Researcher: A phenylalanine juts from a loop of our target, the bacterial transcription factor NusG, toward a 69-residue minibinder.

Target: MGKQDPNAGRNWYVVHTYAGYEDAVRQAILQRVESFGMQDYVLDVRVPKEKQLTFKKGEPVEEERKLFPGYVLVDMIVTDESWYLVRNTPNVTGFVGSGNIPVPVTPEEFGVIERRVGEQEAKYKSDFQIGDLVVIIDGPFKNYEATVSAVDVNKGKLTVMVLIFDRETPVELDFTQVKKK

Starting binder: GPFDLSSPRFKRAFDRAYDRYYELKRQGYSPEEIQDVLERELREEEGLPPEAIAYIFALILFALWMQSR

Structure prediction before any mutation:
Amino acid sequence: MGKQDPNAGRNWYVVHTYAGYEDAVRQAILQRVESFGMQDYVLDVRVPKEKQLTFKKGEPVEEERKLFPGYVLVDMIVTDESWYLVRNTPNVTGFVGSGNIPVPVTPEEFGVIERRVGEQEAKYKSDFQIGDLVVIIDGPFKNYEATVSAVDVNKGKLTVMVLIFDRETPVELDFTQVKKK
Amino acid sequence: GPFDLSSPRFKRAFDRAYDRYYELKRQGYSPEEIQDVLERELREEEGLPPEAIAYIFALILFALWMQSR
Repeated sequence: MGKQDPNAGRNWYVVHTYAGYEDAVRQAILQRVESFGMQDYVLDVRVPKEKQLTFKKGEPVEEERKLFPGYVLVDMIVTDESWYLVRNTPNVTGFVGSGNIPVPVTPEEFGVIERRVGEQEAKYKSDFQIGDLVVIIDGPFKNYEATVSAVDVNKGKLTVMVLIFDRETPVELDFTQVKKK
Repeated sequence: GPFDLSSPRFKRAFDRAYDRYYELKRQGYSPEEIQDVLERELREEEGLPPEAIAYIFALILFALWMQSR
């Protein structure tokens, strides 16, 4: 496939798992990669997560939640051997693809997705301005009113000032955790 | 590939599902609940087979991962 590039044919693929087993699958794949010496073919395994703030005993605690249960990202070069290694990992039910043939996210599709992510971020930026009054709709400060003090369009985050115990406290939130009042 | 964002029908289905994901998330639905709603809507309203739905989920997952890293 083109030049003598050690990364030729390397793409991100998606593997389906039983829900709740995503981290176990990641660990098992990485162990099997080590055991079979396949590091040049299966290069990374990711379980995408987001951070959430929860409130325990009156204090915020940071927790992680899986963004999309039952799906794991694998950066790999697909061969009969690497396919077999991944597919036969316990709790893997298959690759996302056509007729059990893994279908990668192509560079062209990456570009389309990147533009779509950028449009989503721009949409939320146009909805929020410094000084806006917002209501928090997710996390430990759910239903609190707050004032926007900063907007980070590139990361889809904003900082709001929440009155907690009569003190204004800066809280960093995703655009998805607030709505404009 | 067999599921291709250059297809107008497939692109519309992806765009709709991606927007719908955020709409549901803003309403407080869990990731599991969002997946159930999206699967149903893609199957019933867009008429997509399971393989196409799984690939749309893969594309949404990539979009979410790009935003989170």

Modeller: That is NusG's F68. All structures and outcomes here are computed, with no experiment behind them. Each variant is compared with the template, the best design so far, and swaps are always in the binder.

Researcher: Y18 lies against NusG's R116 and Q120, Y21 against F68. Q35 touches F68 and P69 and hydrogen-bonds to P69's backbone. Is Y18E/Y21W/Q35M predicted to harm or help?

Modeller: Harm, apparently. E18 pairs with target R116 and W21 keeps F68, but methionine cannot make the backbone bond. Any of the three could be responsible.

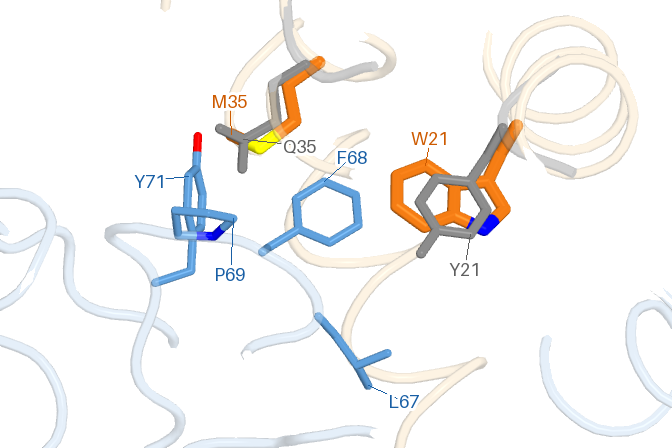
Q35M and Y21W near target F68 and P69, with old side chains gray, new ones orange and target residues blue. Throughout, dashed lines are the polar contacts of just the one model drawn; the text goes by what most predictions agree on, which may be fewer bonds.

Researcher: Is binding lost with Q35L alone, at that same helix 2 contact?

Modeller: Yes, predicted binding declines. Leucine reaches only NusG's F68, suggesting that glutamine's bond to the loop backbone matters.

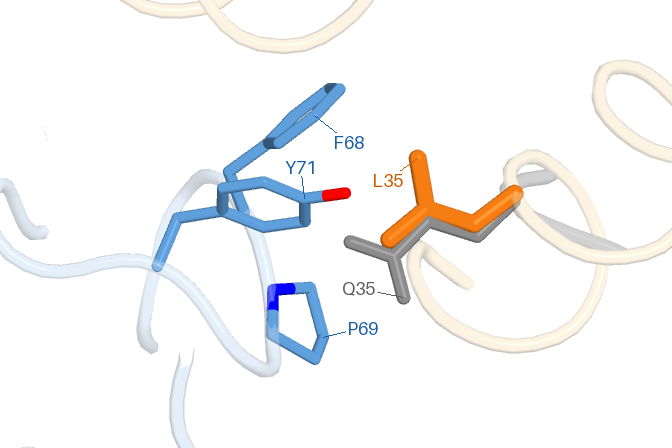
Q35L beside target F68, P69 and Y71.

Researcher: Q67, ending helix 3, rests on NusG's V117. Up, down or flat after Q67E?

Modeller: Flat, as modelled. The similarly shaped glutamate keeps that contact.

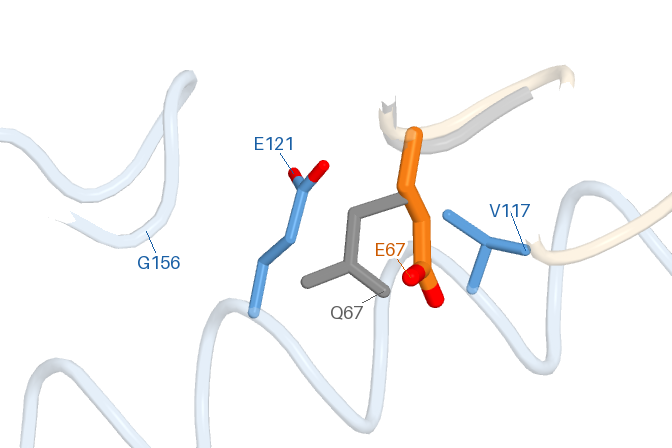
Q67E with target V117 and E121.

Researcher: E51, in helix 3, grazes NusG's G97–G99 loop. Identify the impact of E51H.

Modeller: Predicted strength is unaffected. Histidine only brushes target G97, so it probably has little to offer.

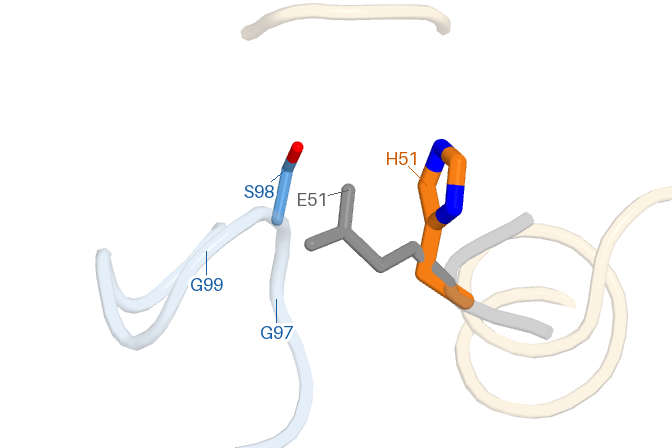
E51H near target G97, S98 and G99.

Researcher: L59, in helix 3, sits against NusG's V105 and I113. Label L59R as gain, loss or neutral.

Modeller: A predicted gain, and the new template. Arginine keeps both contacts, adding a salt bridge to target E109 and a hydrogen bond to P104's backbone, which binder Y55 gives up. Its long stem and charged tip seem to suit this hydrophobic patch with a polar rim.

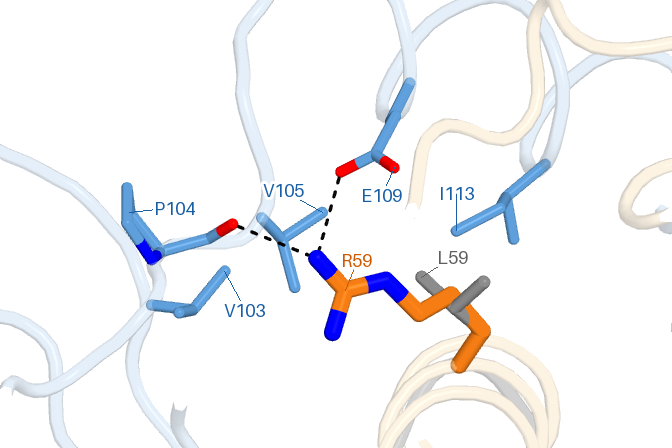
L59R among target P104, V105, E109 and I113.

Researcher: D15, in helix 1, forms a salt bridge with NusG's R116. Is D15E harmful or helpful?

Modeller: Neither, the prediction says. Glutamate trades the bridge for packing on target V112 and R116, perhaps an even exchange.

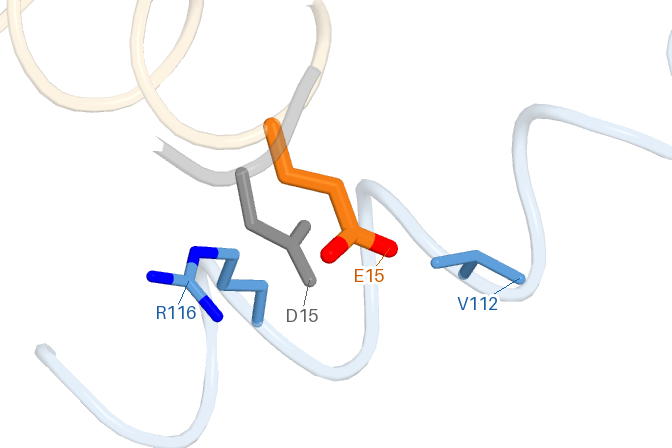
D15E beside target V112 and R116.

Researcher: Q35 holds NusG's P69 backbone, L38 has no steady target contact, and F57 meets F68 and Y71. Is binding lost with Q35M/L38N/F57M?

Modeller: Yes, it is expected to decline. The backbone bond goes and M57 misses target Y71. N38 might also unsettle the binder's fold, but the effects cannot be separated.

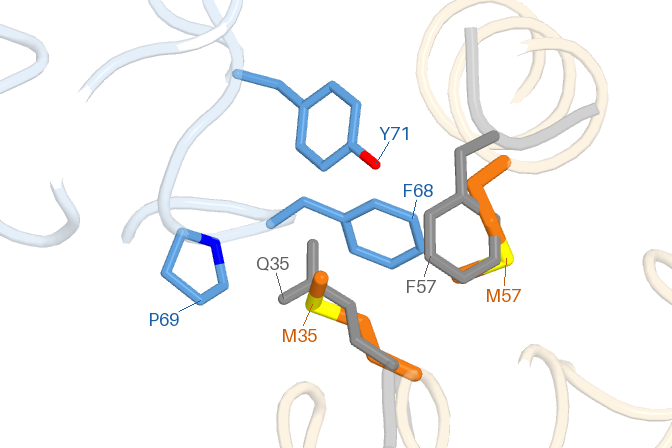
Q35M and F57M with target F68, P69 and Y71.

Researcher: F14 touches NusG's I113 and R116, Q27 skims I137 and K142, and M66 meets F110, I113 and E114. Which way does binding move after F14Y/Q27D/M66R?

Modeller: It stays flat in the prediction. The pose shifts and none of the new residues keeps a steady contact, so the contacts don't explain this tolerance.

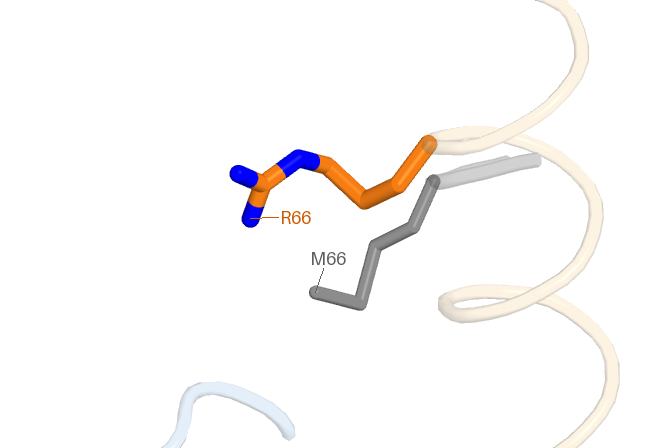
M66R, with the old binder laid onto the new pose and no target residue close enough to draw.

Researcher: P31, opening helix 2, lies against NusG's R65 and P69. What is the impact of P31Q?

Modeller: Computed strength decreases. Glutamine bonds to target L67's backbone, but the pose shifts and binder L61 and F62 both leave target L73. That lost packing may outweigh the new bond.

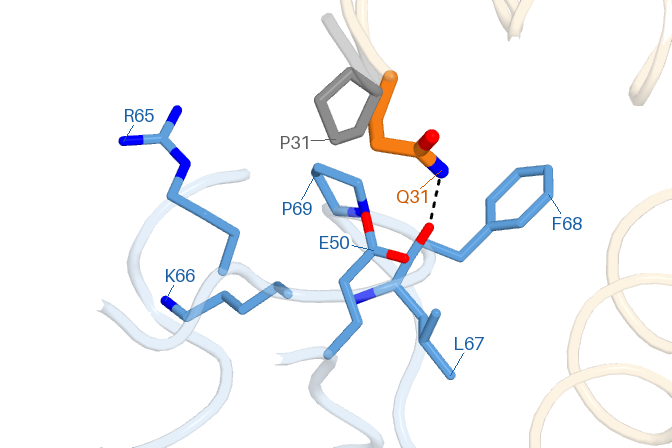
P31Q beside target R65, L67 and P69.

Researcher: S6 has no steady contact, Y55 hydrogen-bonds to NusG's E109, and F62 nestles among W12, L73, V105, F110 and I113. Is S6R/Y55H/F62Y a gain, a loss or neutral?

Modeller: A modelled gain, so it becomes the template, retaining R59. H55 settles against target V96, G97 and V103 and bonds to G97's backbone. Y62 fills the same pocket, while R6 stays off the target. Histidine's new fit is a plausible reason, though no swap is isolated.

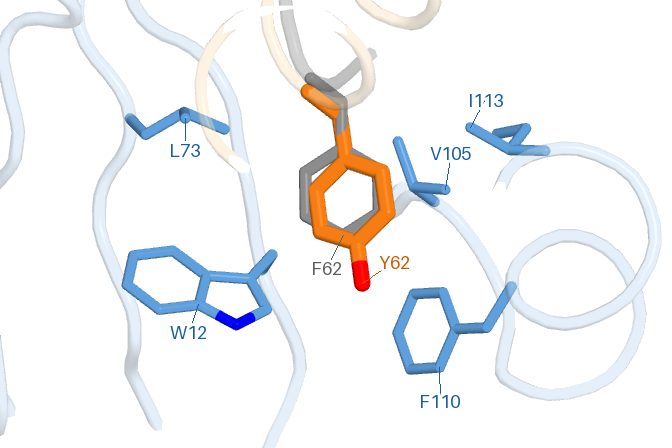
F62Y among target W12, L73, V105, F110 and I113.

Researcher: E32, in helix 2, leans on NusG's P69. Does E32Q harm or help?

Modeller: Apparently neither, by prediction. Glutamine keeps the contact, which seems not to need a charge.

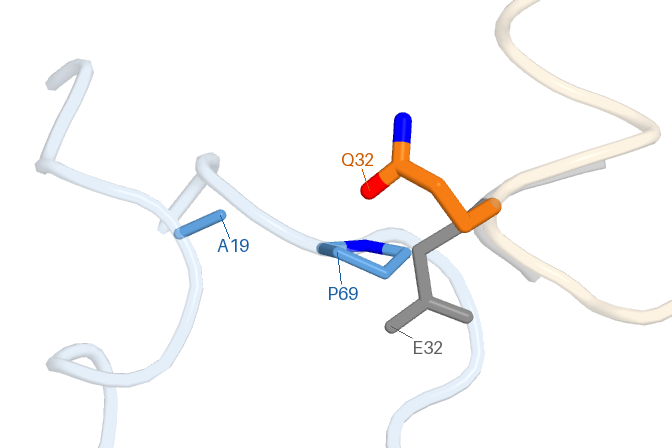
E32Q near target A19 and P69.

Researcher: Y22 rests on NusG's Q120, E51 grazes G97 and S98, and I60 touches F68. Is binding lost with Y22R/E51K/I60L?

Modeller: Yes, computed binding falls. L60 keeps target F68 and K51 brushes G99, but the pose shifts and R22 meets V117 instead. Binder R26 leaves target Y124, and R59 leaves I113. The altered seating may be the cost.

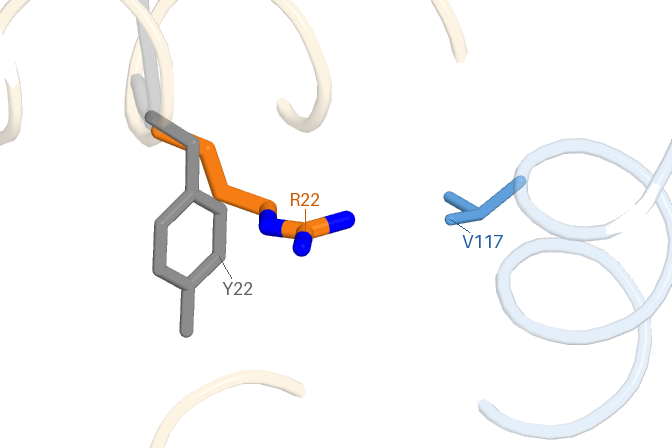
Y22R near target V117, with the old binder laid onto the new pose.

Researcher: Again E51 skims NusG's loop and I60 meets F68, while Y62 occupies the W12 pocket. Up, down or flat after E51D/I60Q/Y62F?

Modeller: Down, as predicted. Q60 and F62 keep their partners and D51 makes no steady contact. Elsewhere, helix 1 loses its hold on target Q120 and Y124, and binder D4 approaches the like-charged target E109. Either could contribute.

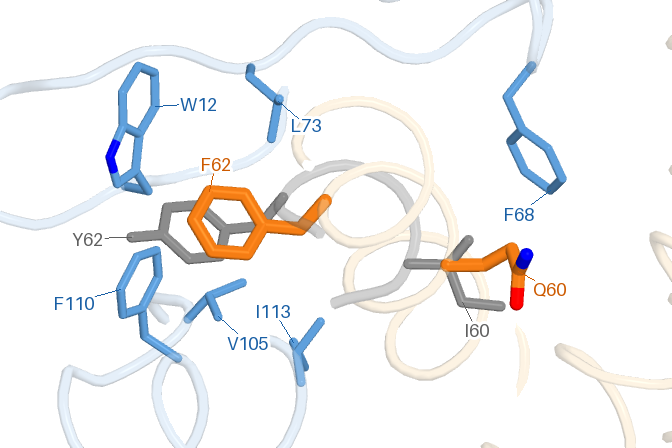
Y62F and I60Q with target W12, F68, L73 and F110.

Researcher: R59 bonds to NusG's E109 and P104. Identify the impact of E51D/R59L/Y62F, which also revisits that loop edge and pocket.

Modeller: Expected strength decreases. D51 barely reaches the target, F62 keeps the pocket, and L59 packs but forms neither polar bond. That agrees with the earlier L59R result, although E51D and Y62F appear together in two weaker variants and may share responsibility.

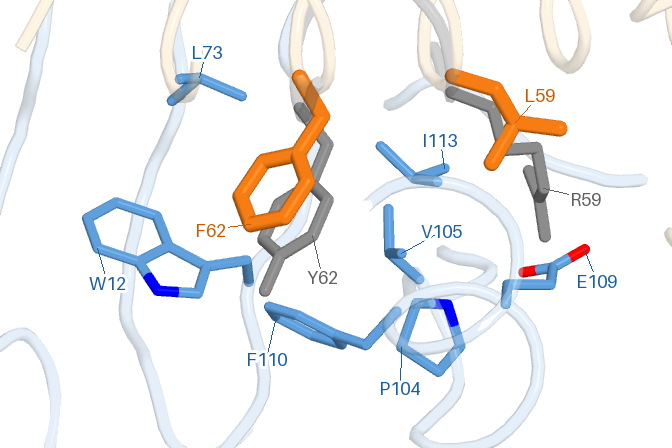
Y62F and R59L with target W12, P104, V105, E109 and I113.

Researcher: L64, in helix 3, lies against NusG's L67 and F68. How would you label L64E?

Modeller: A large predicted loss. Both hydrophobic contacts vanish, glutamate lands near target E50, and the pose shifts. Lost packing and charge repulsion probably compound each other.

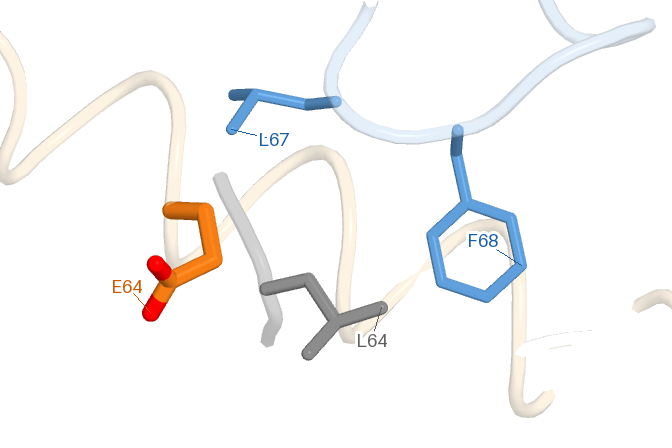
L64E beside target L67 and F68.

Researcher: Which design is best overall?

Modeller: The one carrying S6R/Y55H/L59R/F62Y. It is predicted to bind far better than the start, with a confidently modelled interface.

Its sequence: GPFDLRSPRFKRAFDRAYDRYYELKRQGYSPEEIQDVLERELREEEGLPPEAIAHIFARILYALWMQSR

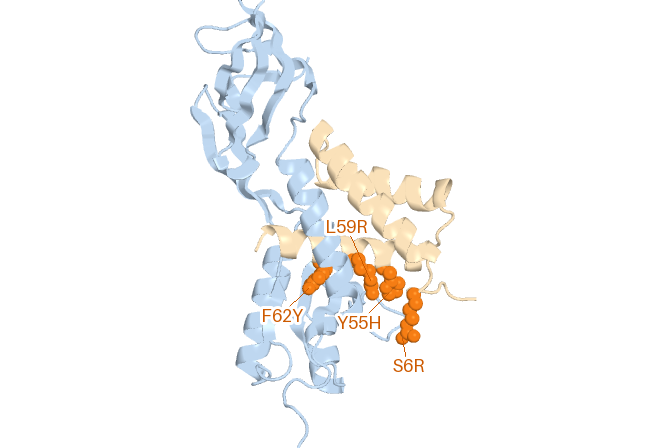
The whole final complex, target pale blue and binder pale orange, with side chains that differ from the start as orange spheres.

Researcher: What does this target want from a binder?

Modeller: The predictions favor a hydrophobic face on helix 3: F57, I60, L61 and L64 around NusG's F68, an aromatic at 62 in the W12 pocket, and W65 against P48 and L73. Of these, only 64 is varied alone.

At the rim they favor polar groups with specific partners: R59 for target E109 and P104, Q35 for P69's backbone and, less certainly, H55 for G97's. Helix 1 adds aspartates facing target R116 and tyrosines along Q120.

Binder positions 15, 32, 51 and 67 tolerate the single swaps tried. The predictions argue against an acid at 64, a nonpolar residue at 35, and glutamine in place of P31.